# Designing a minibinder against a Spirochaetota nitroreductase domain

The site on this nitroreductase domain-containing protein from Spirochaetota posed a problem of mixed charge. Built mostly from loops, it set lysines and arginines beside an exposed phenylalanine and a pair of aspartates. A binder had to complement both charges while paying the cost of stripping water from them.

Target sequence: MFKELILSRRSMRKFTCEDIEESFMDDLRICCYFSPSSRGIRGYKIIFVKNSTMLGDLSKAKKGAELLQGAKLAVVIIGVPEKTDVWIEDCSIVASNILNLCEEKKIGACWVQIRNRFHTDDISADEYTKKLLKIPENYSVECIIGIGKRAFIPKPYNITDIDKTMFSDELFVE

Starting binder, 75 residues: GALAELRRLFRQRLLRAIQDAAYDFDKPSGDSDDDSALPPSAVFAKARREPELRRDLRRRLRRARRRFRRELRRL

A model of the two together, with the target as the first chain:
Amino acid sequence: MFKELILSRRSMRKFTCEDIEESFMDDLRICCYFSPSSRGIRGYKIIFVKNSTMLGDLSKAKKGAELLQGAKLAVVIIGVPEKTDVWIEDCSIVASNILNLCEEKKIGACWVQIRNRFHTDDISADEYTKKLLKIPENYSVECIIGIGKRAFIPKPYNITDIDKTMFSDELFVE
Amino acid sequence: GALAELRRLFRQRLLRAIQDAAYDFDKPSGDSDDDSALPPSAVFAKARREPELRRDLRRRLRRARRRFRRELRRL
């Protein structure tokens, strides 16, 4: 059930040494391509990275990217700002769908934020990633999803943790 | 211009300093869905409660400001 999927999905930063099956790649392509986008423009492009040396290089993109060194697959989600002013939203929808697909398949995944993150004082994580993967300057990397078989099963969210002040009816309430 | 670019780099370095301080203080755990990059306002609010974070943040911001002043004098 989808509600149970939402409760069970947690970020996974530790993976086993098992490879990702090629049949999952087909599911992943379908997931990415048919994600909703503004006006159906699909203002994004996707790079799949499985090479261990390249995963290691991606893990250096910024603080917090280190999990990519242990991943078996990285999905680099690239916005096309020249196509749409809502490329961040379009990319984020694709990324979220990938996370939920992974949970459905009992595969671990973690969002690695790239946009507005830094490799060094003078080099953004976006600049670093684009140079590494030969992405042209007119594109912008939103995030990388690190993927691998789960090293452990994390505890699901508890619905009793809901902060009801997040919700109001008809009008804004503090 | 050279001044506009230097100001842009300064803002970028300030943002990085804030992000790095927050990350080093409270690295993401297994139940975080993000790499825990808090917006600057949230980091400053947390620093009011956490002396170690406040000291580290002040140190990083002072370093960035000193670098900016030094580079500005070279224009």
């Amino acid at each position: 059930m989808f509600k149970e999927l939402i409760l069970s999905r947690r970020s996974m930063r530790k993976f086993t040494c098992e490879d990702i099956e090629e049949s999952f790649m087909d599911d992943l392509r379908i997931c990415c391509y048919f994600s909703p986008s503004s006006r159906g423009i699909r203002g994004y492009k996707i790079i799949f990275v499985k090479n261990s040396t390249m995963l290691g290089d991606l893990s250096k993109a910024k603080k917090g990217a280190e999990l990519l060194q242990g991943a078996k697959l990285a999905v680099v989600i690239i916005g096309v700002p020249e196509k749409t002013d809502v490329w961040i939203e379009d990319c984020s929808i694709v990324a979220s769908n990938i996370l939920n697909l992974c949970e459905e398949k009992k595969i671990g995944a973690c969002w690695v934020q790239i946009r507005n993150r830094f490799h060094t004082d003078d080099i953004s994580a976006d600049e670093y990633t684009k140079k590494l993967l030969k992405i042209p300057e007119n594109y912008s990397v939103e995030c990388i999803i690190g993927i691998g078989k789960r090293a452990f099963i994390p505890k699901p969210y508890n619905i009793t943790d809901i902060d009801k002040t997040m919700f109001s009816d008809e009008l804004f309430v503090e | 211009g050279a001044l506009a670019e230097l100001r842009r780099l300064f803002r970028q370095r300030l943002l990085r300093a804030i992000q790095d301080a927050a990350y080093d203080f409270d690295k993401p755990s297994g139940d975080s869905d993000d790499d825990s990059a808090l917006p600057p306002s949230a980091v400053f609010a947390k620093a009011r409660r956490e002396p170690e974070l406040r000291r580290d943040l002040r140190r990083r911001l002072r370093r960035a400001r000193r670098r900016f002043r030094r580079e500005l004098r070279r224009l």

All structures and outcomes here came from computer prediction, not from laboratory measurement.

At the start, the binder's first helix ran from target F118, D121 and D122 to target K63. An acidic binder loop followed, meeting target R9, R10, S11 and R13. Both chains had an arginine numbered 13.

## 1. D24→Y

Binder D24, in the first helix, formed a salt bridge with target K63. Against the target, D24→Y made for a far worse predicted binder than the starting design. No reliable binding pose emerged. Losing the charge pair, adding a bulky ring, or both could have been responsible.

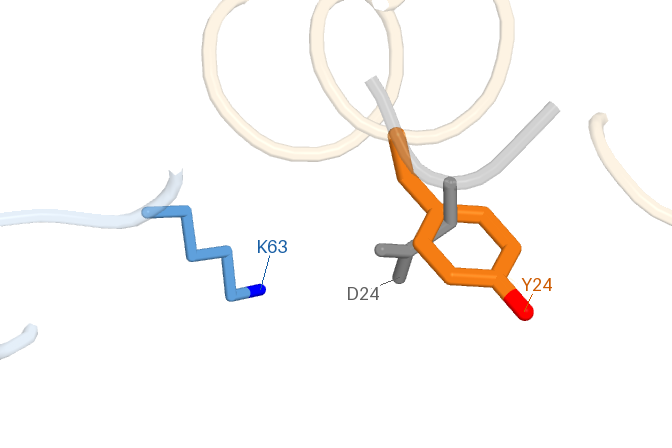
D24→Y beside target K63, with the old side chain gray, the new one orange and the target blue. The close-ups each come from a single predicted structure, whose polar contacts are dashed; the description keeps to bonds found in a majority of the models.

## 2. R13→T/D34→R

Binder R13 lay against target D121 and paired with D122, while the backbone of loop residue D34 hydrogen-bonded to target R13. With R13→T/D34→R, the binder was expected to bind less tightly. R34 kept the backbone bond and reached target W111 and Q113, but T13 lost the salt bridge. That loss may have outweighed the gains, though neither mutation was tried alone.

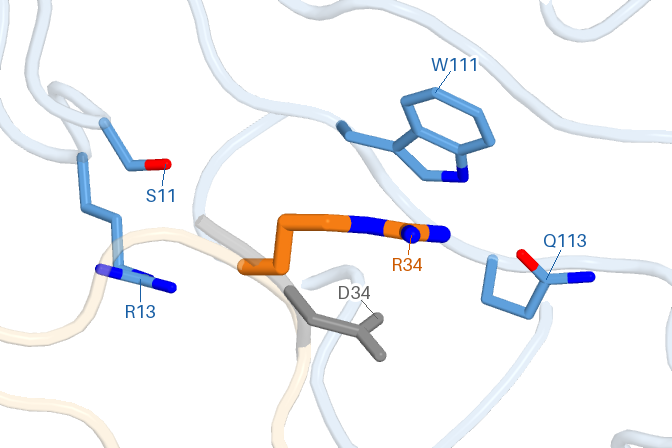
D34→R among target S11, R13, W111 and Q113.

## 3. P28→W

P28, in the binder loop, only grazed target R13. Relative to the running best, P28→W greatly weakened the predicted association, and the binder could not be placed with confidence. So slight a contact did not explain this; proline's rigidity may have shaped the loop, or tryptophan may not have fitted.

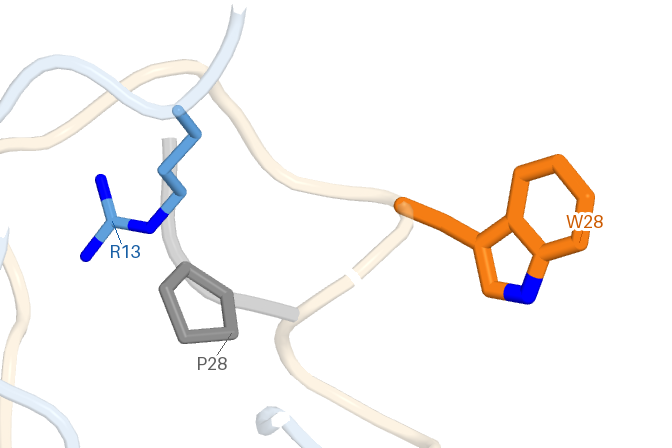
P28→W near target R13, with the variant laid onto the earlier pose.

## 4. R16→N/D20→N

In the first helix, R16 lay across target F118 and T120 and formed a salt bridge with D121, while D20 rested against target K63. R16→N/D20→N made for a much poorer binder in the prediction, with no dependable pose. Neutral amides probably gave up attraction to both the acidic and the basic patch, but their separate effects were unknown.

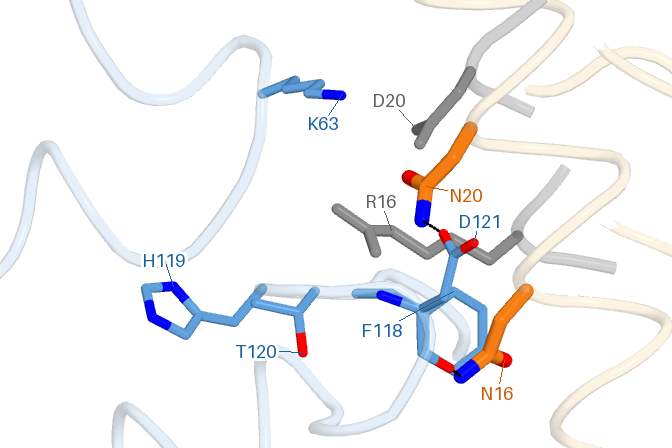
R16→N/D20→N with target K63, F118, T120 and D121.

## 5. R13→E/D33→N

Binder R13 paired with target D122, and loop residue D33 paired with target R9 while hydrogen-bonding to S11 and Y157. With R13→E/D33→N, binding was expected to be far weaker. The pose became uncertain. Glutamate would have faced like charges and asparagine could not form a salt bridge, so either might have done the damage.

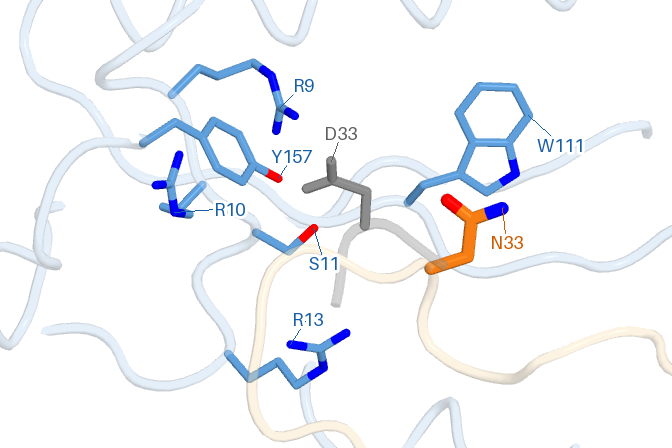
D33→N among target R9, S11, Y157 and their neighbors.

## 6. R16→K

Binder R16 touched target F118, T120 and D121. Relative to the running best, still the starting design, R16→K strengthened the computed association and was carried forward. Lysine kept the same packing and the salt bridge to D121, so the contacts did not explain the gain. Its slimmer charged tip may simply have fitted more easily.

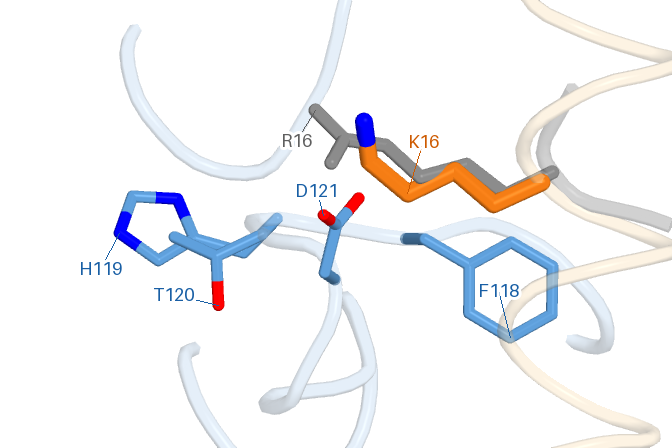
R16→K against target F118, H119, T120 and D121.

## 7. S32→R/D35→K

In the running best, the backbone of S32 hydrogen-bonded to target R13, and D35 only brushed target R13, W111 and V112. S32→R/D35→K made for an essentially unchanged predicted binder and was not kept. R32 preserved the backbone bond and K35 leaned on target W111, while binder D33 lost its packing against target Y157. These two loop positions apparently tolerated positive charge.

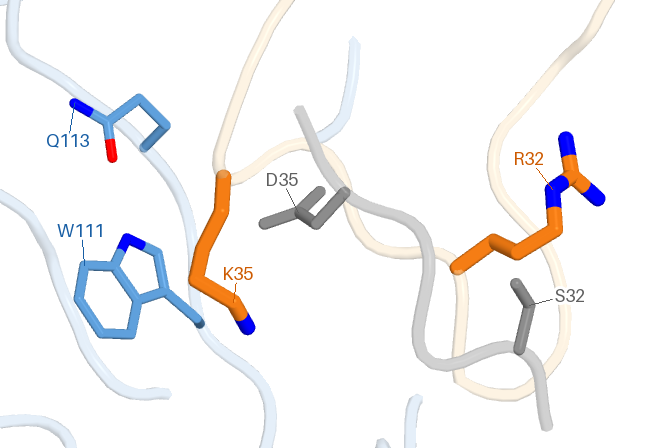
S32→R/D35→K with target W111 and Q113, the old binder laid onto the new pose.

## 8. S32→T

Binder S32 held target R13 through its backbone. With S32→T, the binder was expected to bind about as tightly, and the running best stood. The hydrogen bond survived, although binder D33 again lost its packing on target Y157. A main-chain contact probably left the side chain free to vary.

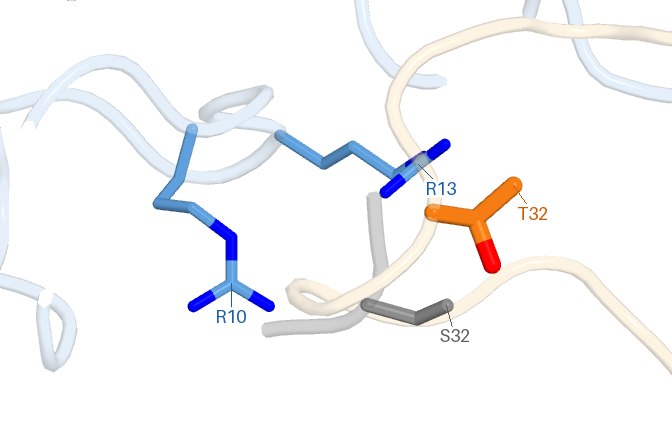
S32→T beside target R10 and R13.

## 9. Q12→H/A37→R

Q12, in the first helix, touched target F118 and hydrogen-bonded to the D121 backbone; loop residue A37 scarcely reached target R117. Q12→H/A37→R strengthened the modelled association, and both mutations joined K16 in the running best.

H12 nestled against target F118 and D121 through S124, bonding to the backbones of T120 and D121. R37 lay against target R117, despite like charges there and at K62. Binder R13 also gained a bond to the target D121 backbone, and several loop contacts shifted. A compact polar ring plausibly suited the target loop, but this design alone could not assign the credit.

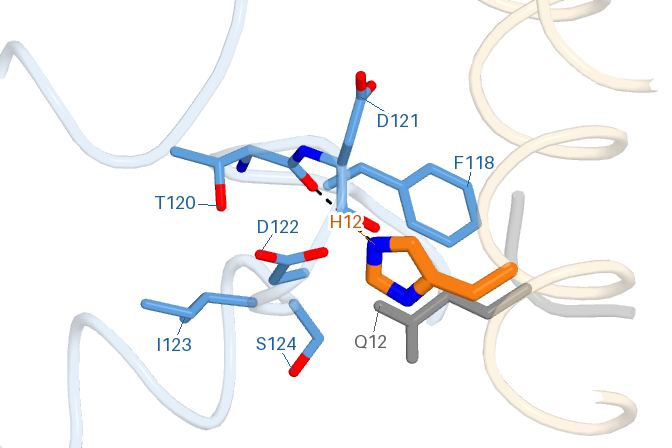
Q12→H against target F118 and T120 through S124.

## 10. R37→Y

Binder R37 touched target R117 and sat near target K62. R37→Y made for a binder predicted to be about equal, and was not retained. Tyrosine kept the packing on R117 without the like charge, suggesting that repulsion had cost little.

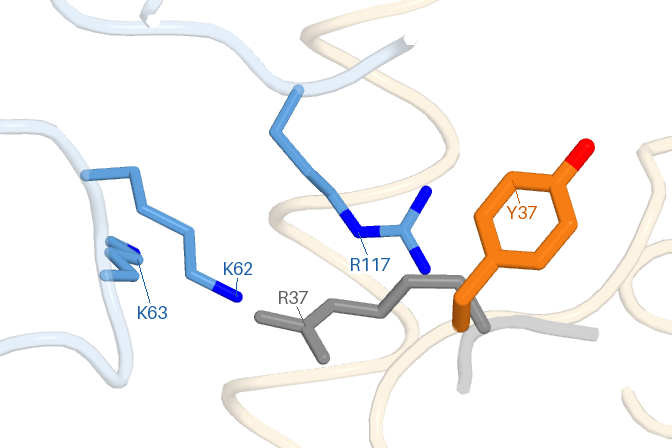
R37→Y near target K62, K63 and R117.

## 11. H12→Q/S32→T

Binder H12 engaged target F118 and T120 through S124, and S32 bonded to target R13. With H12→Q/S32→T, the binder was expected to bind far less tightly. Q12 retained only F118, T32 made just glancing contact, and binder R13 lost its bond to the target D121 backbone. Since S32→T had been neutral in design 8, losing histidine was the likelier cause.

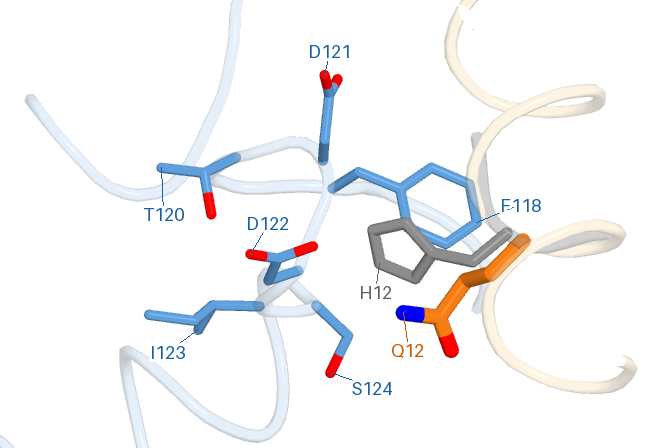
H12→Q beside target F118 and T120 through S124.

## 12. S32→T/R37→Y

In the binder loop, S32 bonded to target R13 and R37 rested on target R117. Relative to the running best, S32→T/R37→Y did not appreciably alter the predicted association and was left behind. Both contacts persisted, consistent with each mutation's neutral result alone.

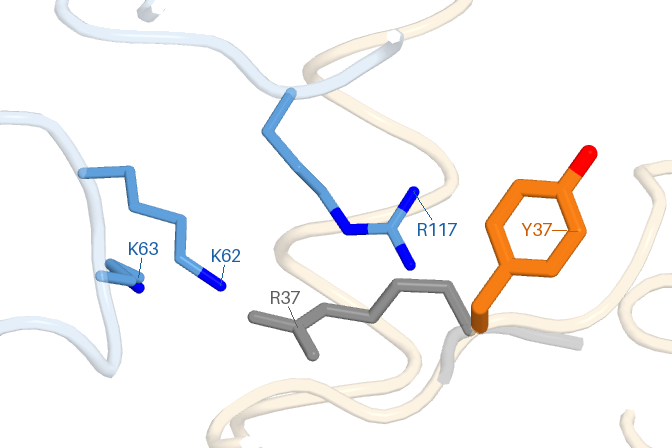
R37→Y with target K62, K63 and R117.

## 13. R13→H/L15→M

Binder R13 bonded to the backbone of target D121 and paired with D122, while its helix neighbor L15 sat against target F118. R13→H/L15→M made for a far worse predicted binder, with no trustworthy pose. Short, mostly neutral histidine probably could not replace arginine, although methionine may also have disturbed the packing.

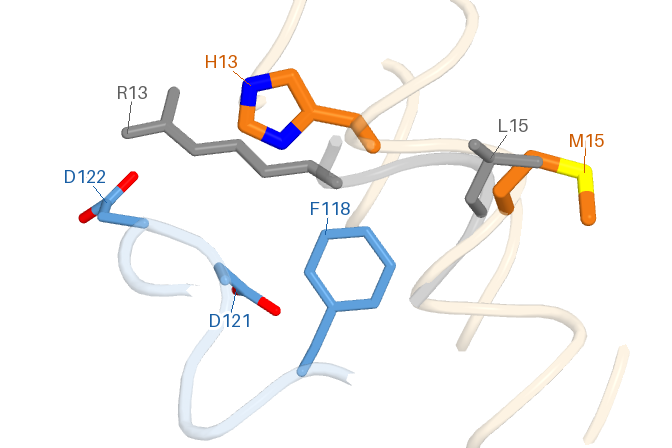
R13→H/L15→M near target F118, D121 and D122.

## 14. H12→Y/S32→T

Binder H12 bonded to the backbones of target T120 and D121, and S32 to target R13. With H12→Y/S32→T, weaker binding was expected. T32 kept its bond. Y12 bonded to the target backbone at T120, I123 and S124, but lost the D121 bond and the packing on I123. The larger ring probably fitted less well, despite its new hydrogen bonds.

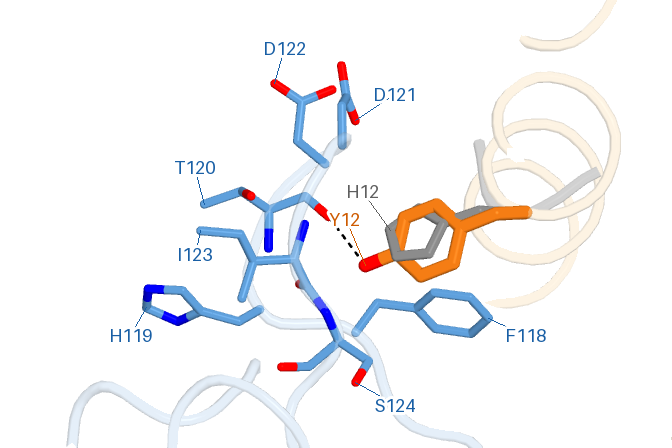
H12→Y against target F118 through S124.

## 15. D20→E/D24→S

Binder D20 touched target K63, and D24 formed a salt bridge with it. Relative to the running best, D20→E/D24→S weakened the computed association. E20 took over the salt bridge, S24 hardly reached K63, and binder D33 gained a backbone bond to target S11. Together with design 1, this suggested that the acid served best at position 24.

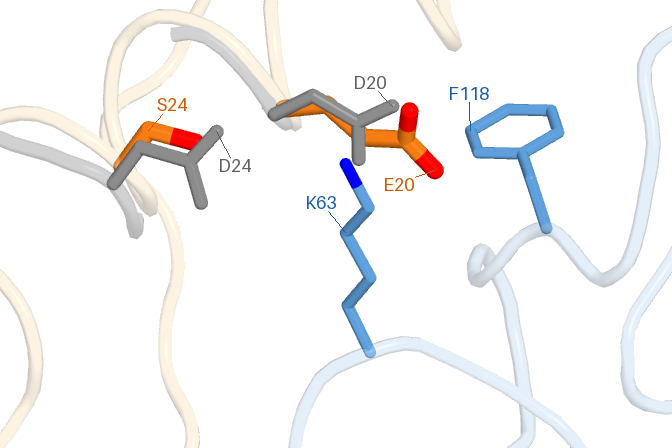
D20→E/D24→S with target K63 and F118.

## 16. S36→G/R37→Y

Loop residue S36 had no lasting target contact, and R37 lay against target R117. S36→G/R37→Y made for a better predicted binder and became the running best. G36 made no steady contact either, but Y37 kept R117 and bonded to the target K63 backbone. Binder Y23 and D31 gained bonds to the backbones of target G64 and S11, respectively. Because R37→Y alone had been neutral, glycine seemed necessary for the gain, perhaps by letting the loop settle differently.

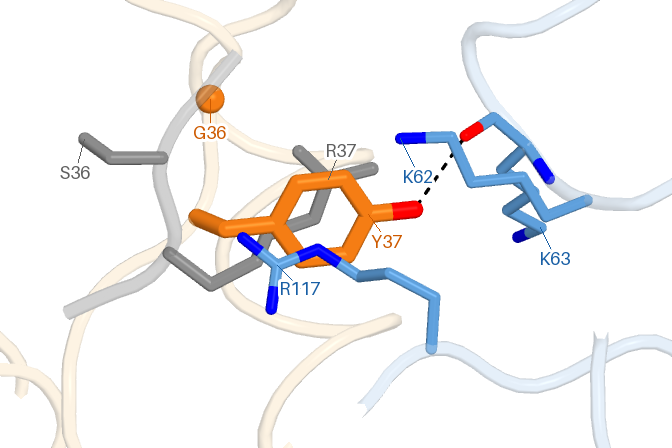
S36→G/R37→Y near target K62, K63 and R117.

## What the predictions favored

Design 16 was the best overall. It carried Q12→H/R16→K/S36→G/A37→Y and was predicted to bind far better than the start, with a confidently modelled interface.

Final sequence: GALAELRRLFRHRLLKAIQDAAYDFDKPSGDSDDDGYLPPSAVFAKARREPELRRDLRRRLRRARRRFRRELRRL

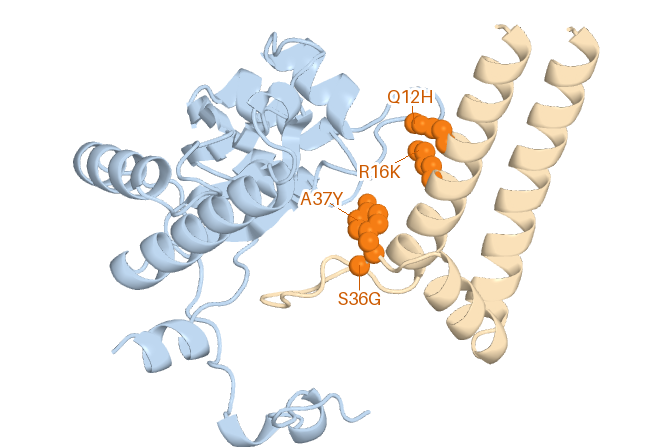
The final complex, with the target pale blue, the binder pale orange and the changed side chains as orange spheres.

Facing target F118 and its acidic neighbors, the predictions favored histidine at binder position 12, arginine at 13 and lysine at 16, with L15 and Q19 also covering the phenylalanine. Target K63 was best met by aspartate at binder position 24, supported by D20 and Y23. In the binder loop, acidic D31 and D33 paired with target R10 and R9, backbone groups held target R13, and glycine at 36 was favored alongside tyrosine at 37. Positions 32 and 35 tolerated the substitutions tried.

The predictions argued against tryptophan in place of binder P28 and tyrosine in place of D24. They also disfavored replacing binder H12 or R13, or removing the charges at 16, 20 and 33, although that evidence came only from paired mutations.